The target is a bacterial RidA family protein.

Target sequence: MTTRHMPDLGTLDYIPAAAMADLGFSSVVISDGLVFVSGVAPIQGPEFAIVGAGDLGSQCEYVLKVLAGSLESVGSSAREILDITVYLTGTTEIGSKYTEIAPQLAAFVGEDRPTATAVGVTSLFLPEQQIEIRAVAKVSQ

Starting minibinder sequence: SDDDEIEEALKEIEDYLKALERLFKELDKKIEEFIKASDDDDSGGGGESEEMEAEIDSLVMRIEILAFLLERAAERLAEARRKKKKKKQ

All structures and binding outcomes described here are computed predictions rather than measurements.

The first candidate carries the binder mutations Leu23Phe and Phe68Met, and its modelled interaction is much weaker than the starting design's. On the binder's second helix, Phe68 rests against target Asp22 and Leu23, whereas methionine keeps only the leucine contact. On the first helix, the new Phe23 presses against target Glu47, which the original side chain only grazes. Either the lost ring or the added bulk could be responsible, and neither mutation is kept.

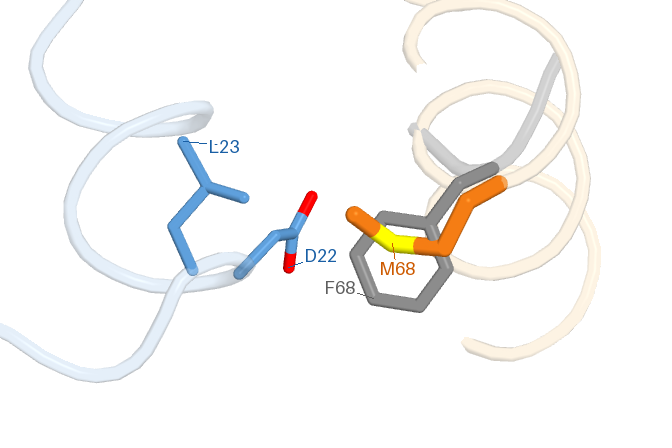
Phe68Met is shown beside target Asp22 and Leu23, with the old side chain in gray, the new one in orange and target residues in blue. Dashes in these pictures mark polar contacts in a single prediction; the discussion ignores those that don't recur across predictions.

Pairing Ala19Thr with Leu66Asp also weakens the modelled interaction greatly. Binder position 19 still touches target Glu47, but Asp66 gives up leucine's packing against that residue, and binder Tyr16 leaves target Pro46. A short carboxylate is probably a poor substitute for a nonpolar side chain next to a glutamate.

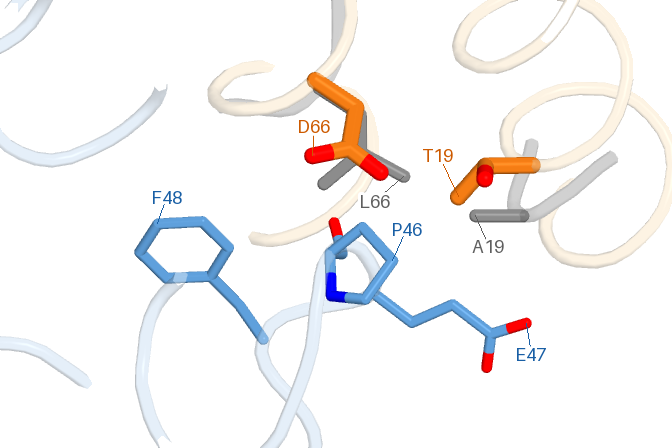
Leu66Asp and Ala19Thr are shown with target Pro46, Glu47 and Phe48.

With Arg62Met and Arg76Lys, the modelled interaction gets weaker. Binder Arg62 hydrogen-bonds to the backbone of target Glu47 and Phe48 while lying against Phe48, Ala49 and Leu126. Methionine's side chain cannot donate those bonds and reaches only Leu126. Since Lys76 preserves the salt bridge to target Asp22, position 62 is the likelier source of the loss.

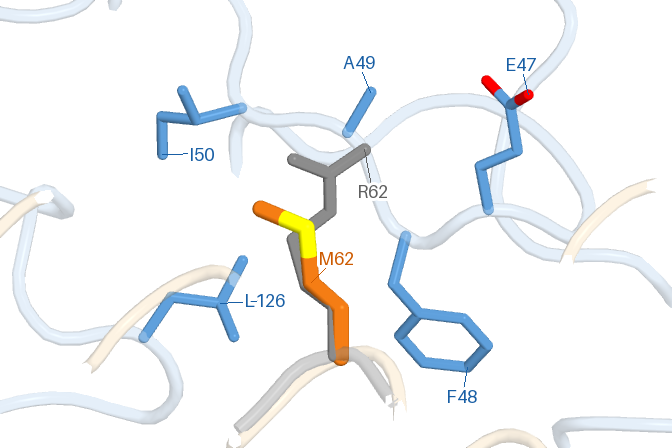
Arg62Met is shown among target Glu47, Phe48, Ala49, Ile50 and Leu126.

Leu23Ile and Arg72Glu together leave the modelled interaction about the same. Binder position 23 remains on the fringe of target Glu47. Glu72 still lies against target Asp22, although a salt bridge has become a pairing of like charges. Tolerance of this reversal suggests that the bridge contributes little. The starting design remains the best design so far.

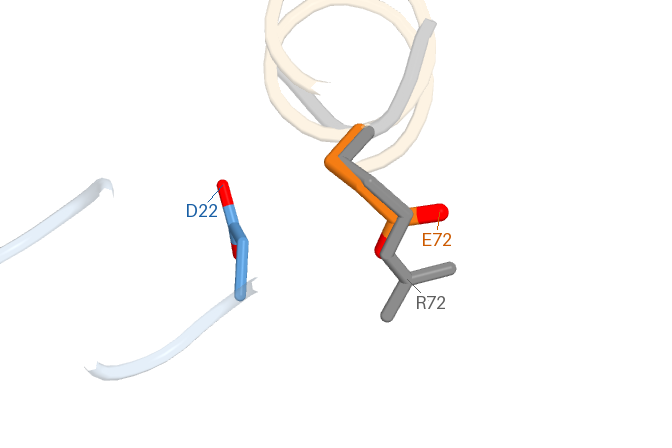
Arg72Glu is shown next to target Asp22.

The candidate combining Leu69Tyr and Arg76Lys has a much weaker modelled interaction. Binder Leu69 normally sits among target Ala19, Asp22 and Phe48, and Arg76 pairs with Asp22. The mutant cannot be placed reliably on the target, so there are no new contacts to interpret. Tyrosine may simply be too large for the space that leucine fills.

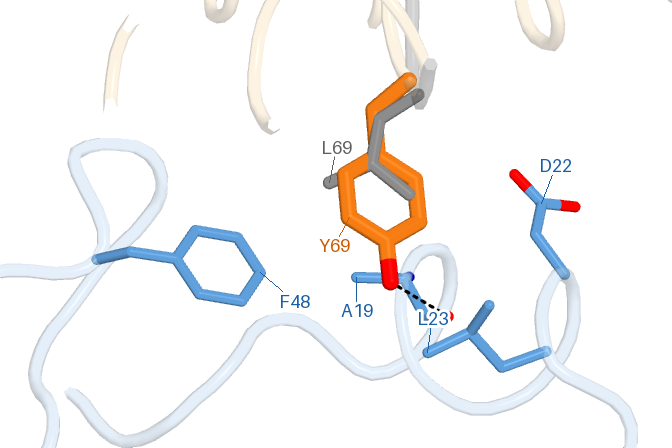
Leu69Tyr is shown with target Ala19, Asp22, Leu23 and Phe48.

When Ala19Thr is combined with Arg76Gln, the modelled interaction weakens. Glutamine offers target Asp22 a neutral hydrogen bond in place of a salt bridge. Thr19 maintains contact with target Glu47, but binder Tyr16 again loses target Pro46, as in the earlier candidate containing this threonine. Both the missing charge and a disturbance of the first helix are plausible causes.

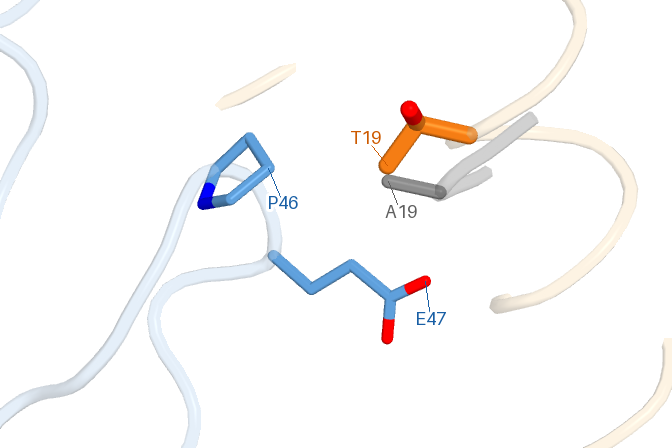
Ala19Thr is shown near target Pro46 and Glu47.

Ser58His with Arg76Lys makes little difference to the modelled interaction. His58 trades serine's hydrogen bond to target Glu128 for packing against it, and still touches target Pro127. Lys76 keeps the salt bridge to target Asp22. Elsewhere, binder Met61 gains Pro127, while Asp22 loses its packing with binder Phe68 and Leu69 and its bridge to Arg72. Gains and losses may cancel, and the mutations are not retained.

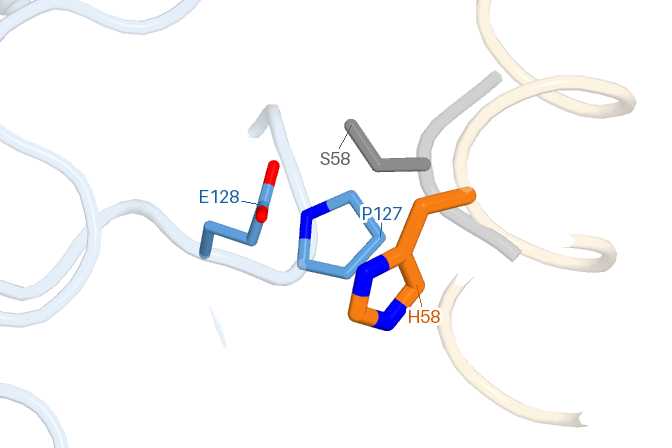
Ser58His is shown beside target Pro127 and Glu128.

The mutations Leu23Lys and Leu66Tyr give a weaker modelled interaction. Binder Lys23 makes no lasting contact with the target. Tyr66 keeps the packing against target Glu47 and adds a hydrogen bond to its backbone, but binder Arg62 loses its own bond to that backbone and gains a salt bridge to target Glu128. Binder Ser58 also slips off target Pro127. Tyrosine may be competing with arginine for the same loop, so a new hydrogen bond need not be a net gain.

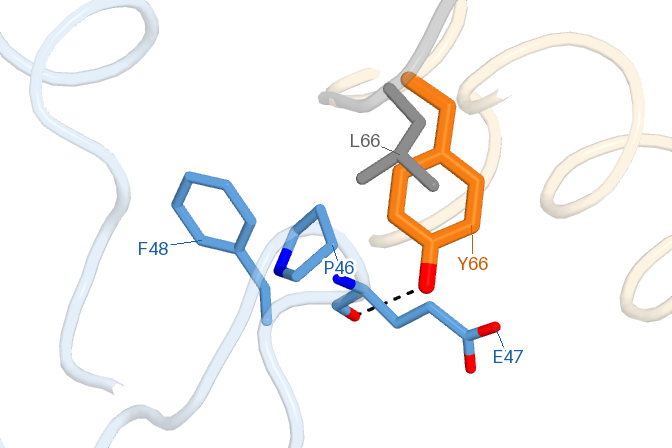
Leu66Tyr is shown with target Pro46, Glu47 and Phe48.

Introducing Leu69His and Arg76Ser weakens the modelled interaction sharply. His69 hydrogen-bonds to target Asp22 and touches target Leu23, but lacks leucine's contact with target Phe48. Ser76 appears too short to reach Asp22, and binder Tyr16 parts from target Pro46. Nonpolar packing and a salt bridge disappear together, so their costs cannot be separated.

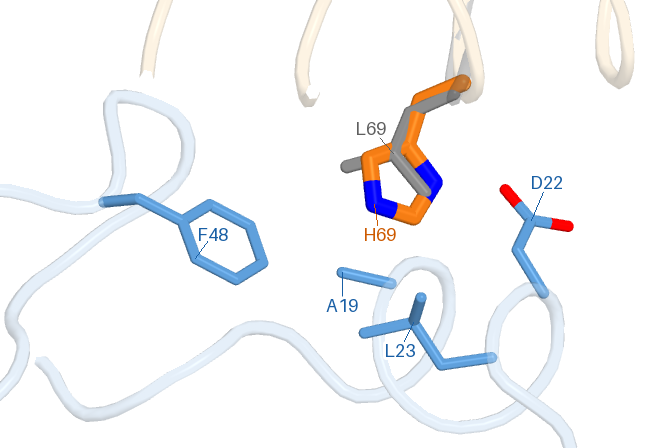
Leu69His is shown among target Ala19, Asp22, Leu23 and Phe48.

With Glu12Leu and Arg72Lys, the modelled interaction gets stronger. On the binder's first helix, Glu12 only brushes target Ala18, whereas leucine settles against it, offering a nonpolar surface suited to alanine's methyl group. Lys72 still touches target Asp22 without forming a salt bridge, and binder Leu69 loses its contact with that aspartate. The new packing, perhaps helped by removing a negative charge near Asp22, is a reasonable explanation, although neither mutation is tested alone. Both are carried forward in the new best design so far.

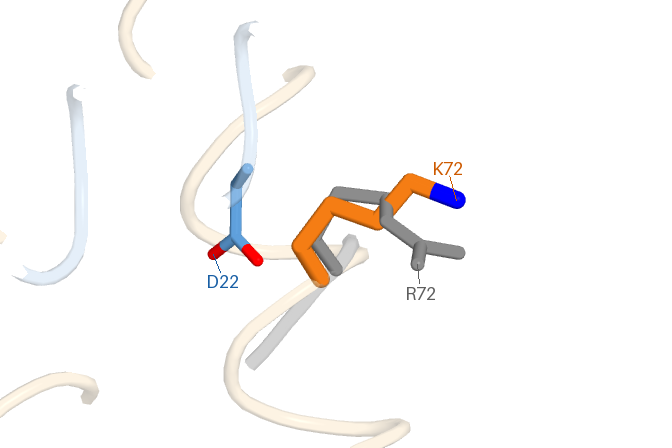
Arg72Lys is shown next to target Asp22.

Adding Tyr16Phe and Arg76Phe to that design makes the modelled interaction weaker. Phe16 preserves the contact with target Pro46. The larger change is at binder Arg76, which in the best design so far both pairs with target Asp22 and hydrogen-bonds to the backbone of target Ala18. Phenylalanine can do neither and finds no stable partner, which probably accounts for the decline.

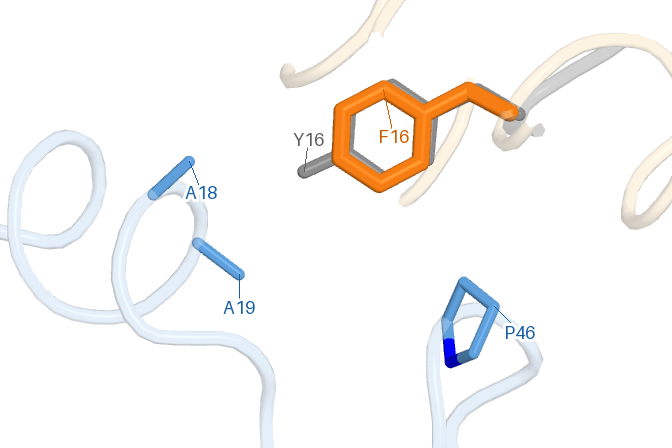
Tyr16Phe is shown with target Ala18, Ala19 and Pro46.

For Leu66Tyr together with Arg76Val, the modelled interaction is far weaker. The mutations replace the leucine lying against target Glu47 and the arginine that engages target Ala18 and Asp22. No dependable arrangement of the complex emerges, so new contacts cannot explain the result, though valine has no means of reproducing arginine's polar bonds.

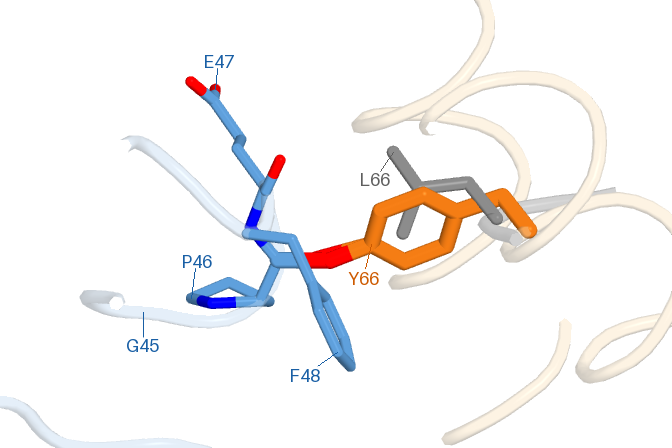
Leu66Tyr is shown beside target Gly45, Pro46, Glu47 and Phe48.

Ser58Arg and Arg76Tyr produce a much weaker modelled interaction. Arg58 replaces serine's hydrogen bond with a salt bridge to target Glu128, but binder Arg62, a helical turn away, loses its packing against target Phe48 and Leu126. Meanwhile Tyr76 holds neither target Ala18 nor Asp22. The new charge pair seems unable to offset these losses, and the long side chain at 58 may itself disturb its neighbor.

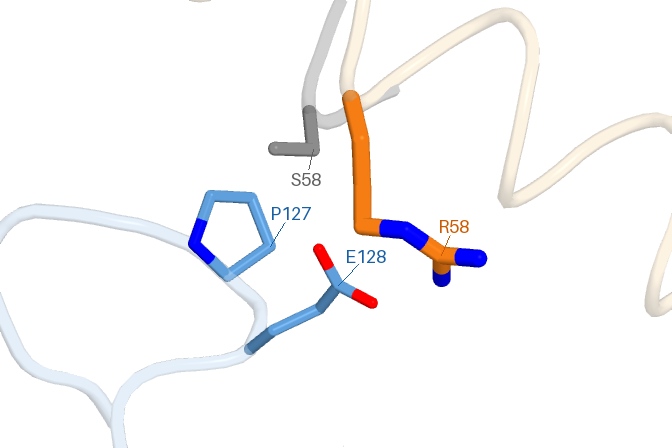
Ser58Arg is shown with target Pro127 and Glu128.

In the candidate bearing Glu55His and Leu69Tyr, the modelled interaction weakens greatly. Binder position 55 goes from a glancing contact with target Glu128 to none that persists. Tyr69 keeps target Ala19 and Phe48, adds target Asp22 and Leu23, and hydrogen-bonds to the Ala19 backbone. However, binder Arg62 loses its packing with target Phe48 and Leu126, and binder Phe68 leaves Asp22. The larger ring may win its contacts at the expense of the surrounding fit.

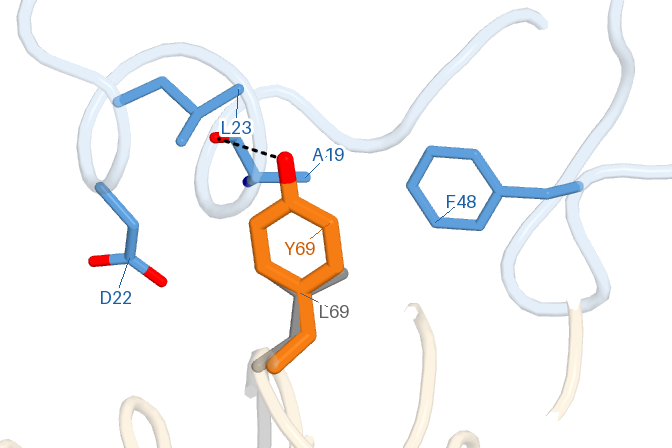
Leu69Tyr is shown among target Ala19, Asp22, Leu23 and Phe48.

After Leu12Thr and Ala54Pro, the modelled interaction is essentially unchanged. Thr12 only skims target Ala18, and Pro54 loses alanine's faint contact with target Pro127. New contacts elsewhere, including binder Ala19 with target Pro46 and binder Met61 with Pro127, may compensate. Close packing at position 12 therefore looks dispensable, and removing the glutamate may have mattered in the earlier gain. The best design so far keeps Leu12 and Ala54.

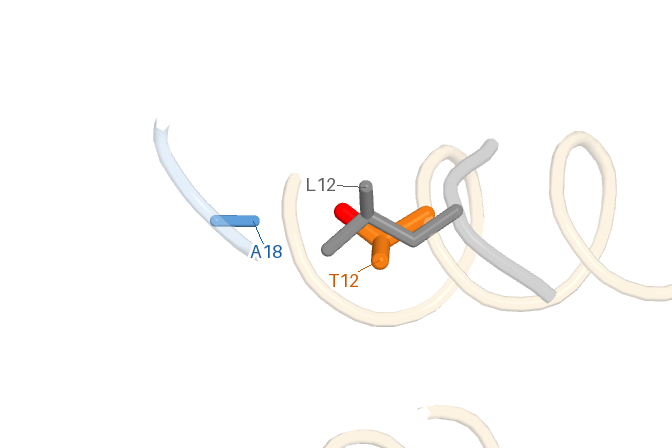
Leu12Thr is shown next to target Ala18.

Glu55His paired with Arg76His likewise leaves the modelled interaction about level, and neither mutation is adopted. His55 has no consistent target partner. His76 gives up the salt bridge and the bond to target Ala18, but both hydrogen-bonds to target Asp22 and lies against it. A close polar contact can apparently stand in for the charge pair here.

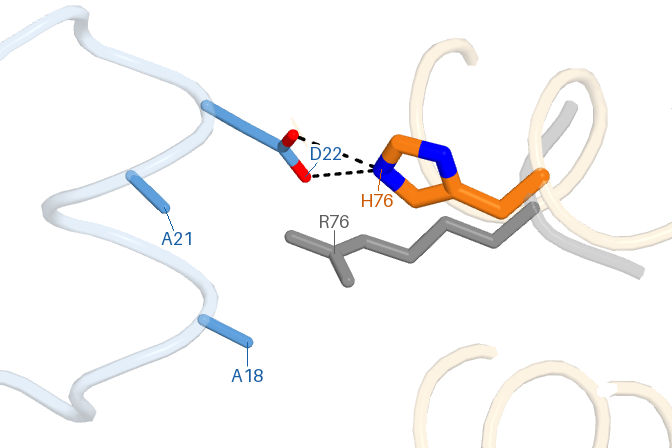
Arg76His is shown with target Ala18, Ala21 and Asp22.

Combining Ala54Leu with Ser58Thr strengthens the modelled interaction. Leu54 rests against target Pro127, which alanine scarcely reaches. Thr58 keeps serine's hydrogen bond to target Glu128, adds a bond to its backbone, and shifts its packing from Pro127 to target Leu126 and Glu128. Binder Asp57 and Met61 also close onto Pro127. A snugger fit around this loop seems to outweigh the approach of binder Glu55 to the like-charged Glu128 and the separation of binder Tyr16 from target Pro46. The contributions of the two mutations are not separated, and both are kept.

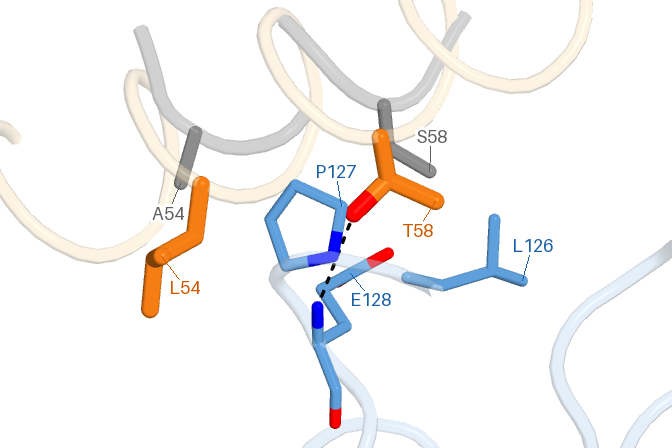
Ser58Thr and Ala54Leu are shown with target Leu126, Pro127 and Glu128.

The best design overall carries Glu12Leu, Ala54Leu, Ser58Thr and Arg72Lys. Its modelled interaction is stronger than the starting design's, and its interface is predicted with confidence.

Final sequence: SDDDEIEEALKLIEDYLKALERLFKELDKKIEEFIKASDDDDSGGGGESEEMELEIDTLVMRIEILAFLLEKAAERLAEARRKKKKKKQ

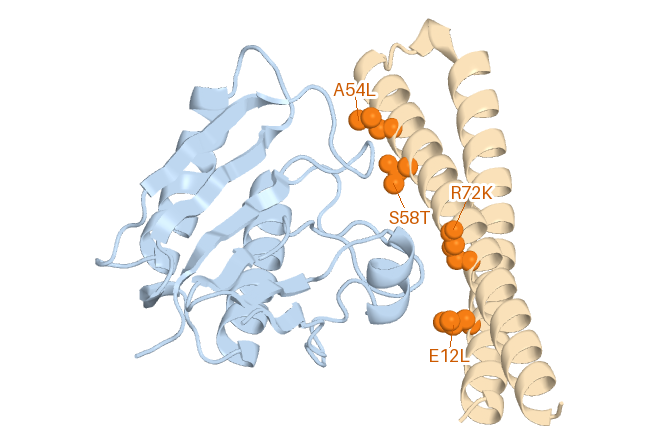
The whole final complex is shown with the target in pale blue, the binder in pale orange and the side chains that differ from the start as orange spheres.

Against this target, the predictions favor a binder whose second helix carries most of the interface. At its center, Arg62 combines hydrogen bonds to the backbone of target Glu47 and Phe48 with packing against target Phe48, Ala49 and Leu126. Nonpolar binder residues continue along the helix: Ile65 meets target Phe48 and Phe125, Leu66 meets target Glu47, Phe68 meets target Leu23, and Leu69 meets target Ala19 and Phe48. The first helix adds Leu12 against target Ala18, with binder Ala19 and the positively charged Arg22 beside target Glu47.

At one end, the target loop from Leu126 to Glu128 is best matched by nonpolar Leu54 and Met61 around the small, hydrogen-bonding Thr58. At the other, the predictions favor a partner for target Asp22 at binder position 76, where arginine serves and lysine or histidine appears tolerable. Charge at binder position 72 seems to matter much less.

The predictions argue against methionine at binder positions 62 or 68, aspartate or tyrosine at 66, tyrosine or histidine at 69, threonine at 19, and glutamine or any side chain that abandons Asp22 at 76. Each of these warnings rests on paired mutations. Above all, added contacts are not favored when they come with a loosening of Arg62's hold on the target.